# Refining a Nanobody Against a Cysteine-Rich Protein: A Worked Example

The surface that this binder covers is a mixed one. Helices, strands and loops of the target all contribute, and greasy side chains lie among acidic and basic ones. The target is a CPCC family cysteine-rich protein from *Proteus mirabilis*, and the sequence shown may be one domain of it. The binder is a nanobody, a single antibody domain that reaches its target mainly through three loops, CDR1, CDR2 and CDR3.

Target sequence: MESFNFSKLIKNSYLERRIKEITGNDIIILNHKDESIIGVSCIACNYIVFESKEDAYYEICPVCMWQNDGKKDNEYSGSNHCTLNDYKNTDEFRKKLILGNEKYVKNIKAI

Starting nanobody sequence: QVQLQESGGGLVQAGGSLRLSCAASRSDFFMIEVNWYRQPPGMQRELVATIISKRFRIYADSVKGRFTISRDRARNTVYLQMNSLKPEDTGVYYCNAKIVWRPHGEDDNYWGQGTQVTVSS

Structure prediction before any mutation:
């Protein structure tokens, strides 16, 4: 197998599929599990998409596109041209959360 | 309207290098996953390199070690550095990206128009 440092944030199933699409190889990733993924969540969608708080600073979430500029609730975000609450209160945002994401893991506090 | 533009193709001798660029038409278009395809003469389009996430890349076996995909976030541009080029690398190279736009753009895949790469022996 090729010696890669696999992303600690991306689901094994997604990586396995993309590697097959690119190389034609059927592989099984054994060096980490989706349920053990640790990182920093996007405050809008709660997907674990950043490796650290430093990595998250002003970064755009690849799941929901919120730019994590530290604004929350009803604080106006210049980076996003809206408030966090308004951003989350859209049909498009809600549909993204319901459909889930094949690439990243959602941080669920309690079920 | 979303457009991707490839550039950097041309004619080069075997063993040479080229760097292809793929840029989105607007700065508010975020490329969340970027693929380079090539179409050799008379053959089907094939995937050669992908940025899967911000820090993770995958290459086809035929180009691994010779091609490098990279991203410049500030220029909203993705590059394909092609070294040690061979005649079999000849073809039209296409950028394909899953693009969203802020604040609430739908993600979808978009194609560029392609750039010709010709490697002479």
């Amino acid at each position: 197998m090729e010696s890669f440092n696999f992303s600690k944030l991306i689901k094994n199933s997604y990586l396995e599929r993309r590697i097959k699409e690119i190389t034609g190889n059927d592989i099984i990733i054994l060096n980490h599990k989706d349920e053990s993924i640790i990182g920093v969540s996007c405050i809008a969608c709660n997907y674990i998409v950043f490796e650290s708080k430093e990595d998250a600073y002003y970064e755009i979430c690849p799941v929901c596109m919120w730019q994590n500029d530290g604004k929350k609730d009803n604080e106006y975000s210049g980076s996003n041209h809206c408030t966090l609450n308004d951003y989350k209160n859209t049909d498009e945002f809600r549909k993204k959360l319901i459909l889930g994401n094949e690439k990243y893991v959602k941080n669920i506090k309690a079920i | 309207q979303v457009q991707l533009q490839e550039s950097g193709g041309g004619l080069v001798q075997a063993g040479g290098s080229l760097r292809l660029s793929c840029a989105a038409s607007r700065s508010d278009f975020f490329m969340i996953e970027v693929n380079w395809y090539r179409q050799p003469p008379g053959m089907q389009r094939e995937l050669v390199a992908t940025i899967i996430s911000k820090r993770f890349r995958i290459y086809a076996d035929s180009v691994k070690g010779r091609f490098t995909i990279s991203r410049d976030r500030a220029r909203n541009t993705v590059y394909l550095q092609m070294n040690s080029l061979k005649p079999e690398d000849t073809g039209v190279y296409y950028c394909n990206a899953k693009i969203v736009w802020r604040p609430h753009g739908e993600d979808d895949n978009y194609w560029g128009q392609g750039t010709q790469v010709t490697v002479s022996s």

Residues are numbered sequentially along each chain. All structures and binding outcomes described here are computed, not measured in a laboratory.

In the starting model, CDR1 places the binder's Phe30 on the target's Ile60 and Met65, and its Glu33 beside the target's Tyr14, Arg18 and Lys103. In CDR2, binder Ile58 rests on target Arg18, Ile19 and Ile22, while binder Lys54 and Arg55 pair with target acids, among them Asp55. CDR3 reaches Met65, Tyr87 and Lys96 of the target. Each mutant below is compared with the current lead, the best design so far.

## 1. E106Y

The first mutation replaces Glu106, in CDR3, with tyrosine. In the starting design this glutamate has no steady contact with the target. Seemingly, the E106Y variant's predicted affinity for the target is lower than that of the starting design, which stays the current lead. The model gives no dependable position for Tyr106. One possible reason is that a bulky aromatic ring is harder to accommodate here than a small acid.

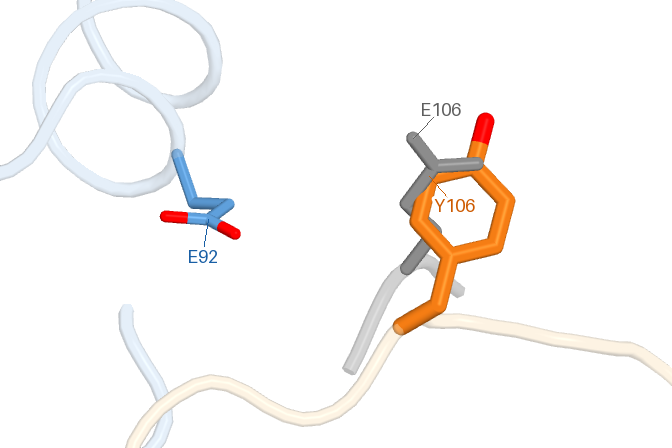
E106Y, with the old side chain in gray, the new one in orange and the target's Glu92 in blue. Throughout, dashed lines are the polar contacts of just the one model drawn; the text follows the consensus of the predictions, so the two can differ.

## 2. R57T + G105L

Two mutations arrive together. Arg57, in CDR2, has no steady target contact, while Gly105, in CDR3, forms a backbone hydrogen bond to the target's Lys96. When R57T + G105L is introduced, the complex with the target is predicted to be tighter, and this mutant becomes the current lead. Leu105 now lies against target Tyr87, Glu92 and Lys96, and Thr57 forms a backbone-to-backbone hydrogen bond with target Asn5. The pose shifts, costing binder Glu33 its contacts with Tyr14 and Lys103. The added greasy surface of leucine probably helps, but the pair alone cannot divide the credit.

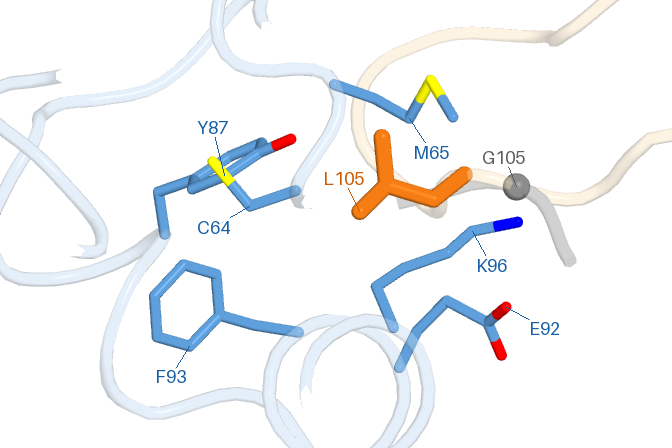
G105L beside the target's Tyr87, Glu92 and Lys96.

## 3. L105I

Leu105 of the current lead, which packs against target Tyr87, Glu92 and Lys96, becomes isoleucine. With L105I in place, predicted binding falls sharply, and the leucine version is kept. The model no longer places residue 105 with any confidence. Isoleucine matches leucine in size and polarity, so neither property explains the loss; the position of the side chain's branch may matter.

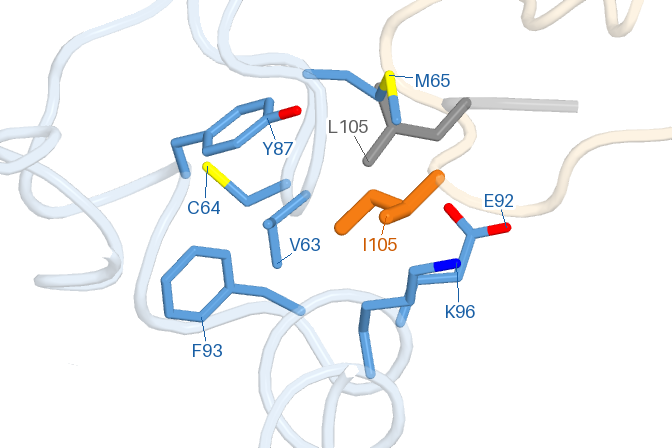
L105I near the target's Tyr87, Glu92 and Lys96.

## 4. I58D + L105V

Here Ile58, in CDR2, becomes aspartate, and Leu105 becomes valine. Ile58 sits against target Phe4, Ile19 and Ile22; Leu105 has the contacts already described. I58D + L105V vs. the current lead: much weaker, by prediction, so the lead is unchanged. Neither new side chain finds a reliable place. A charged aspartate suits a greasy patch poorly, and valine is smaller than leucine, but the two effects cannot be separated.

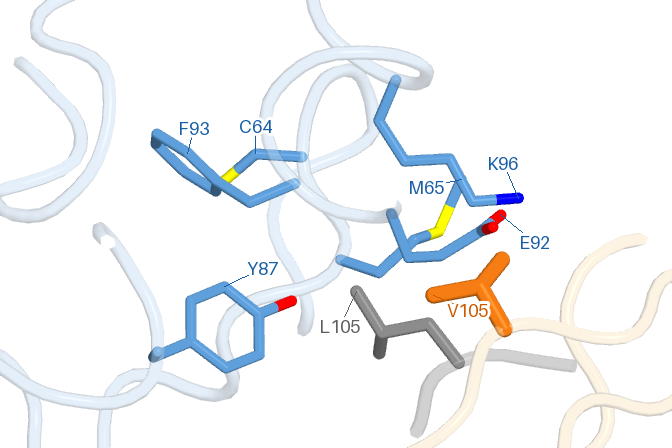
L105V laid onto the earlier design's pose, near the target's Tyr87, Glu92 and Lys96.

## 5. F30Y + S53G + D107S

This mutant changes all three loops. Phe30 (CDR1) packs on target Ile60, Ser53 (CDR2) only grazes Pro62 and Tyr104, and Asp107 (CDR3) forms a salt bridge with Lys96 while lying near the like-charged Glu92. Relative to the current lead, predicted binding deteriorates, and the mutant is set aside. Tyr30 gains contact with Pro62 and Met65, Gly53 still brushes Tyr104, and Ser107 has no steady partner. The lost charge pair with Lys96 may contribute, though the trio does not isolate it.

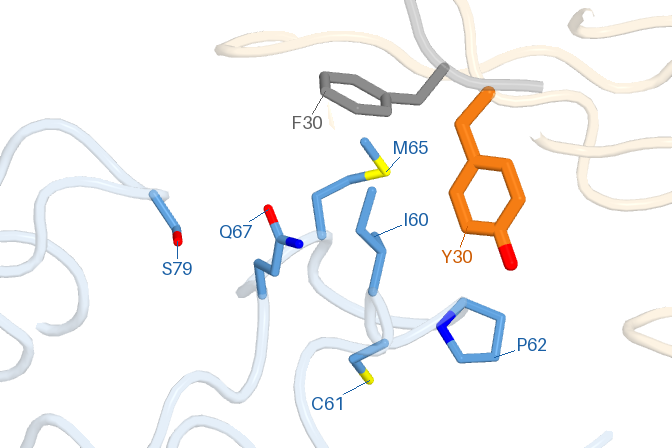
F30Y near the target's Ile60, Pro62 and Met65.

## 6. D107S

The CDR3 mutation now stands alone: Asp107, with its salt bridge to target Lys96 and its unfavorable closeness to Glu92, becomes serine. Introduced into this binder, D107S is predicted to be a severe setback for binding, and Asp107 stays in the lead. Ser107 has no trustworthy placement in the model. Serine carries no charge, so it cannot replace the salt bridge, which is a likely part of the loss.

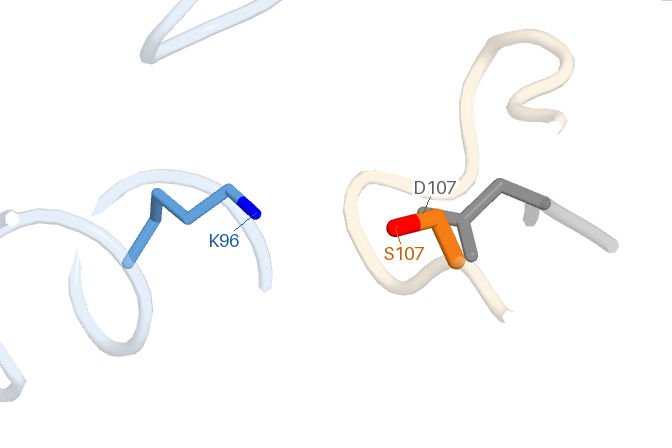
D107S beside the target's Lys96.

## 7. I32S

Ile32, in CDR1, packs against target Ile60 and Met65, and the mutation to serine removes most of its greasy surface. Seemingly, the I32S variant's predicted affinity is about the same as that of the current lead, which is retained. Ser32 merely grazes Lys103. As the pose shifts, binder Phe30 gains Pro62 and Met65, and Glu33 regains a hydrogen bond to Tyr14. These gains perhaps offset the lost packing.

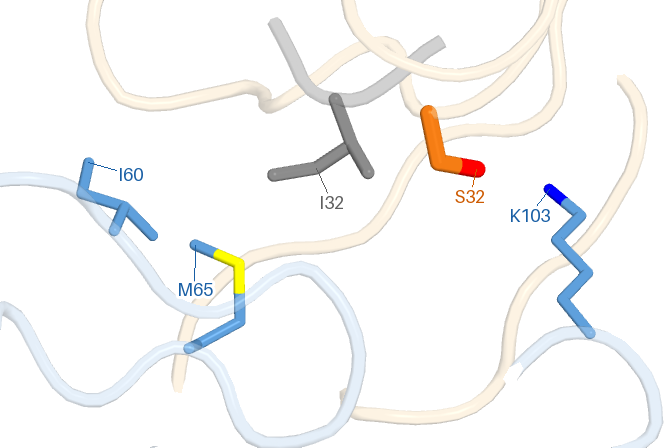
I32S near the target's Ile60, Met65 and Lys103.

## 8. H104R

In the current lead, His104 of CDR3 makes only slight contact with target Glu92. The mutation supplies a longer, positively charged arginine. When H104R is introduced, the complex with the target is predicted to be weaker, and histidine remains. Arg104 touches Glu92 just as lightly, despite their opposite charges. Meanwhile, binder Arg102 loses its side-chain hydrogen bond to the backbone of Met65. That loss may matter, but the contacts do not show why it happens.

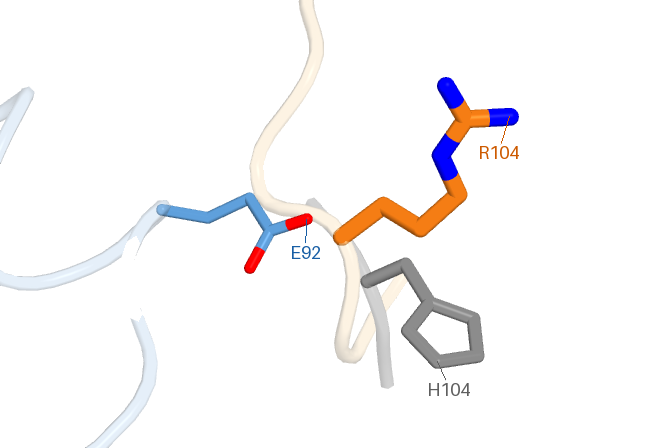
H104R beside the target's Glu92.

## 9. F30P

Phe30, the CDR1 aromatic that packs on target Ile60, becomes proline. With F30P in place, predicted binding falls steeply, so the lead keeps its phenylalanine. The model cannot settle on a position for Pro30. Proline is smaller and has no aromatic ring, and so probably covers the greasy target surface less well.

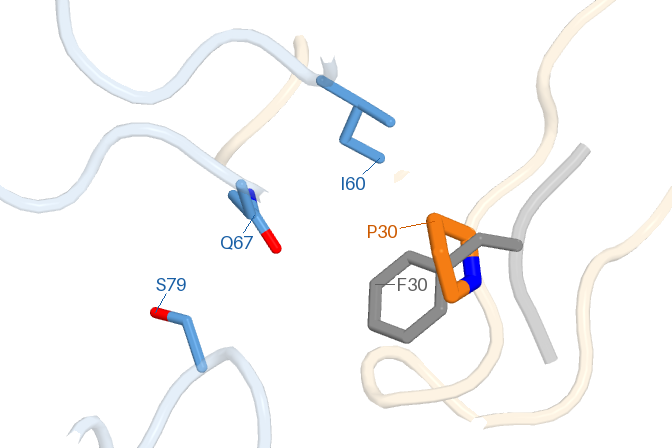
F30P near the target's Ile60, Gln67 and Ser79.

## 10. L105G

This mutation returns position 105 to its original glycine, removing the side chain that packs on target Tyr87, Glu92 and Lys96. The rest of the lead, including Thr57, is untouched. L105G vs. the current lead: weaker, by prediction, and Leu105 is retained. Gly105 recovers its backbone hydrogen bond to Lys96, and binder Glu106 now packs on Glu92. These gains do not appear to make up for the lost greasy contact, which suggests that Leu105 is itself useful.

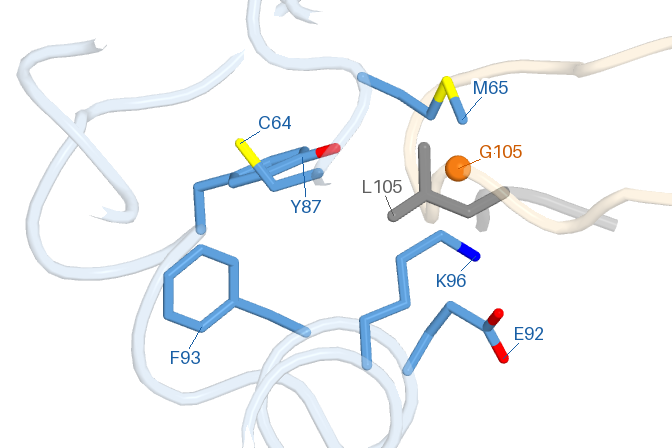
L105G beside the target's Tyr87, Glu92 and Lys96.

## 11. D28N + L105Y

Asp28, in CDR1, just touches target His81, and it becomes asparagine while Leu105 becomes tyrosine. Relative to the current lead, predicted binding deteriorates badly, and neither mutation is carried forward. Both new residues lack a convincing position. Tyrosine is larger than leucine and aromatic, so it may not fit the same space, but the contribution of D28N remains unknown.

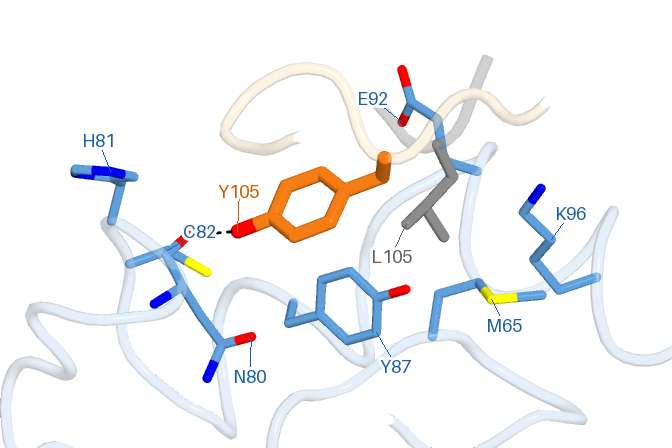
L105Y near the target's Tyr87, Glu92 and Lys96.

## 12. I58A + R102H

Ile58, packed on target Phe4, Ile19 and Ile22, becomes alanine. Arg102, in CDR3, becomes histidine; its side chain hydrogen-bonds to the backbone of Met65 and packs on Asn80 and His81. Introduced into this binder, I58A + R102H is predicted to be a major setback for binding, and the lead stands. Neither replacement is placed with confidence. Alanine offers far less greasy surface than isoleucine, a plausible cause, although R102H could be equally responsible.

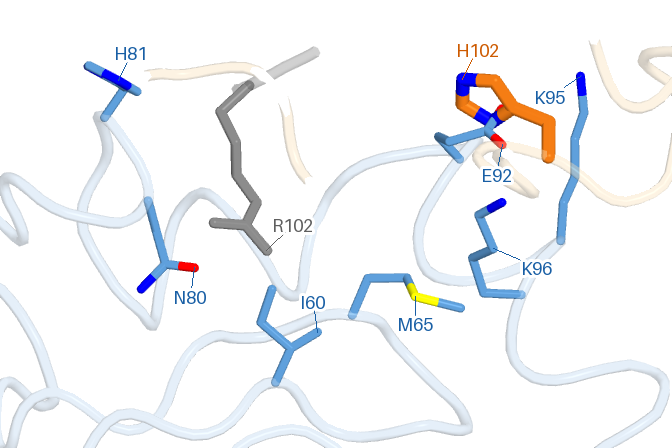
R102H laid onto the earlier design's pose, near the target's Met65, Asn80 and His81.

## 13. F30Y + K98E + D107S

Phe30 packs on target Ile60, Lys98 in CDR3 has no steady contact, and Asp107 pairs with Lys96 while sitting near Glu92. All three change at once. Seemingly, this variant's predicted affinity for the target is higher than that of the current lead, and it takes over as lead. Tyr30 packs on Ile60 and Met65, Glu98 forms a salt bridge with Lys103, and Ser107 only skims Lys96. Since D107S alone does badly, its companions seem to compensate. The new charge pair at Glu98 is a likely contributor, but K98E is not tested alone.

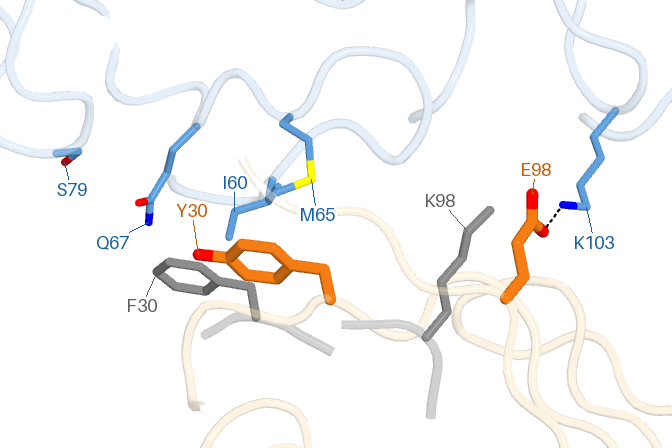
F30Y and K98E near the target's Ile60, Met65 and Lys103.

## 14. E33Q + Y59Q + P103Y

Glu33 hydrogen-bonds to target Tyr14 and forms salt bridges with Arg18 and Lys103. Tyr59 lightly touches Ile22 and Thr23, and Pro103 does the same to Glu92. They become glutamine, glutamine and tyrosine. When the three are introduced, the complex with the target is predicted to be much weaker, and all are dropped. None of the new side chains is confidently positioned. Glutamine has no charge with which to hold Arg18 and Lys103, a probable part of the loss that the other mutations obscure.

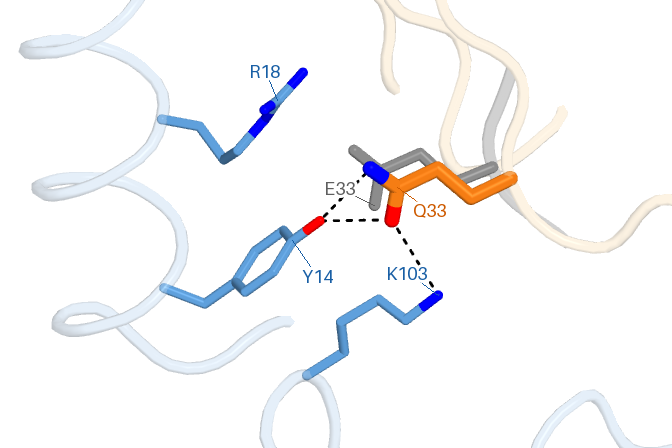
E33Q beside the target's Tyr14, Arg18 and Lys103.

## 15. K54L

Lys54, in CDR2, forms a salt bridge with target Asp55, and leucine takes its place. With K54L in place, predicted binding rises, and the mutant becomes the current lead. Leu54 packs on Glu59, and the neighboring binder residue Ser53 gains a hydrogen bond to Tyr104. Giving up a charge pair would not ordinarily look favorable, and the contacts only partly explain the gain.

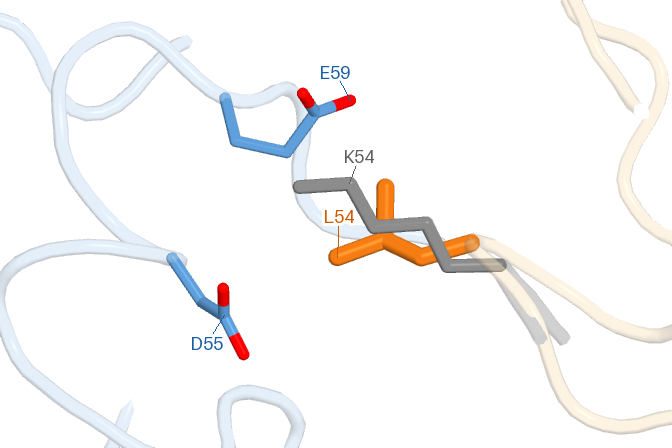
K54L near the target's Asp55 and Glu59.

## 16. S53G

Ser53 now hydrogen-bonds to target Tyr104, and the mutation to glycine removes its side chain. S53G vs. the current lead: stronger, by prediction, so glycine is carried forward. Gly53 merely brushes Tyr104, and Leu54 loses its contact with Glu59. In exchange, binder Ile32 packs on Lys103, and Glu33 packs on Tyr14 and Lys103. The smaller residue may allow this closer CDR1 contact.

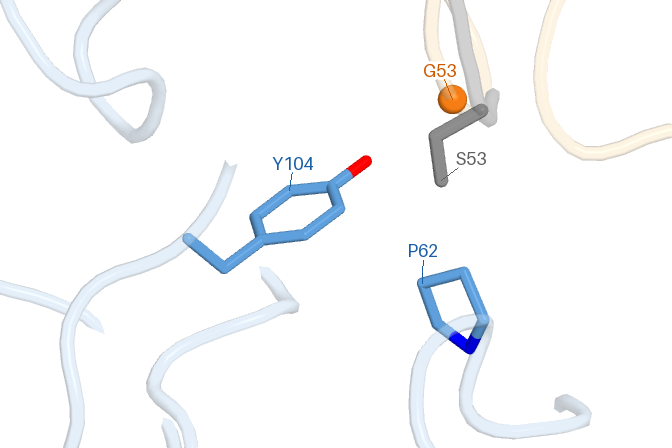
S53G near the target's Pro62 and Tyr104.

## 17. T50D + I52T + I58P

Three CDR2 residues change. Thr50 hydrogen-bonds to target Arg18, Ile52 packs on Ile10, Tyr14 and Lys103, and Ile58 packs on Ile19 and Ile22. Relative to the current lead, predicted binding deteriorates severely, and the lead is unchanged. The model offers no firm position for any of the replacements. The loss of greasy surface at positions 52 and 58 is a reasonable suspect, but no single mutation can be blamed.

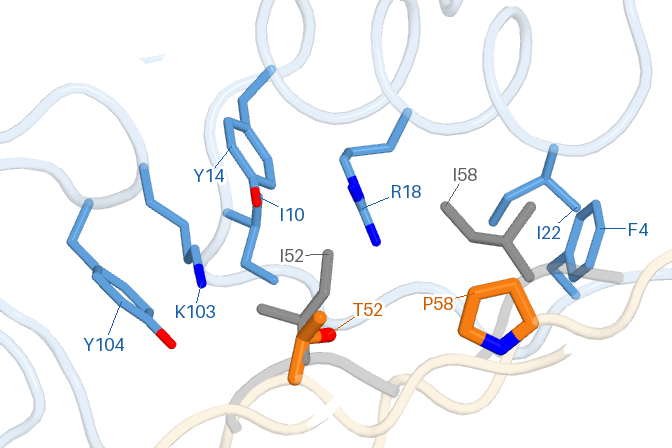
I52T and I58P near the target's Ile10, Tyr14, Ile22 and Lys103.

## 18. Y59K

Tyr59, at the edge of CDR2, makes slight contact with target Ile22 and Thr23. Lysine replaces its aromatic ring with a charged chain. Introduced into this binder, Y59K is predicted to be a neutral change for binding, and the lead keeps tyrosine. Lys59 grazes the same two residues, which fits a position that contributes little.

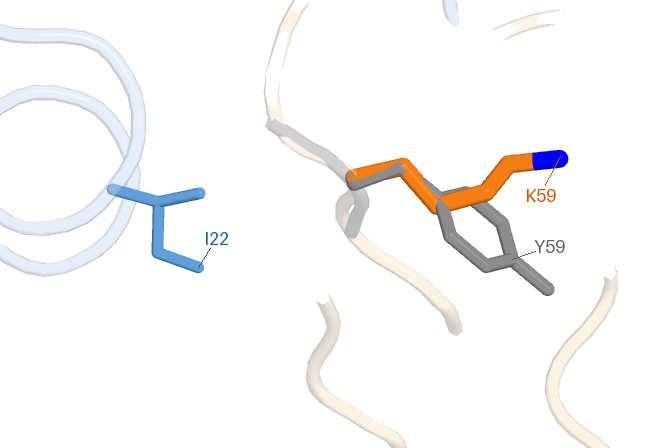
Y59K beside the target's Ile22.

## 19. R55S

Arg55, in CDR2, forms salt bridges with target Glu51 and Asp55, and the mutation substitutes a short, uncharged serine. Seemingly, the R55S variant's predicted affinity is far lower than that of the current lead, so arginine stays. Ser55 has no steady target contact, and Leu54 loses its packing on Asp55. The missing positive charge is the likeliest reason.

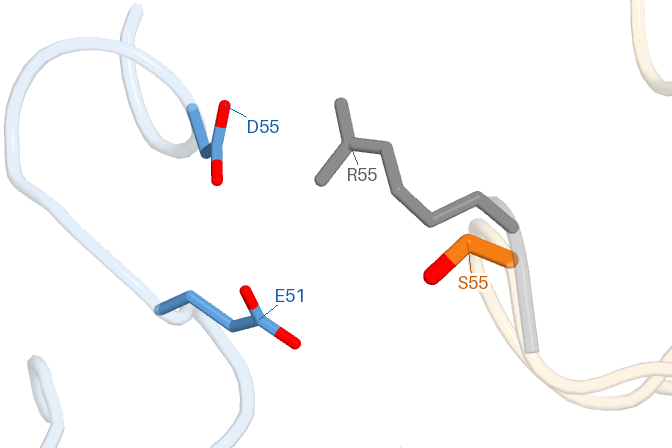
R55S beside the target's Glu51 and Asp55.

## The final design

The best design overall is the S53G mutant, which carries F30Y, S53G, K54L, R57T, K98E, G105L and D107S relative to the start. It is predicted to bind far better than the starting design, and its modelled interface is confident.

Final nanobody sequence: QVQLQESGGGLVQAGGSLRLSCAASRSDFYMIEVNWYRQPPGMQRELVATIIGLRFTIYADSVKGRFTISRDRARNTVYLQMNSLKPEDTGVYYCNAEIVWRPHLESDNYWGQGTQVTVSS

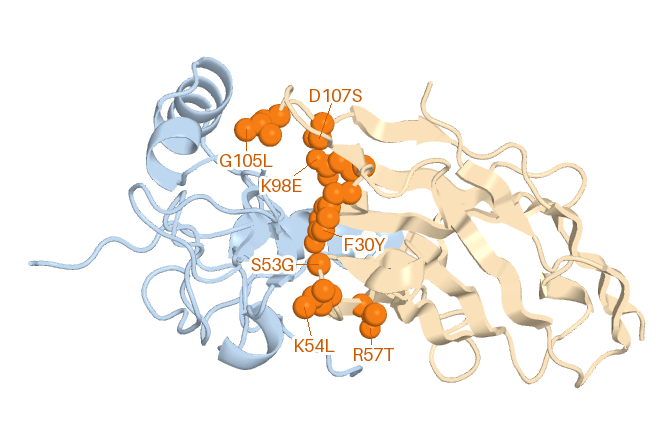
The whole final complex, with the target in pale blue, the binder in pale orange and the side chains that differ from the start as orange spheres.

## What this target wants from a binder

The predictions favor leucine at position 105, against the target's Tyr87, Glu92 and Lys96. Glycine there is weaker and isoleucine much weaker; valine and tyrosine also do badly, though in company with other mutations. Greasy character alone is therefore not enough.

Positive charge at position 55 is the clearest electrostatic need, facing Glu51 and Asp55. Glu33 and Glu98 appear to serve the basic side of the site around Lys103, but neither is tested in isolation. Asp107 is best kept unless other changes compensate for its loss.

An aromatic residue at position 30 suits Ile60 and its surroundings. Phenylalanine and tyrosine both appear in leads, whereas proline is a poor choice. Isoleucine at position 58 seems valuable against Ile19 and Ile22, since every mutant that replaces it fares much worse, always alongside other mutations. In CDR2, leucine at 54 and glycine at 53 are favored, even though each gives up a polar contact.

Positions 32 and 59 tolerate the changes tried, so they offer some freedom. The predictions advise against tyrosine at 106 and arginine at 104, and against exchanging a well-packed greasy residue for a small or charged one without strong cause.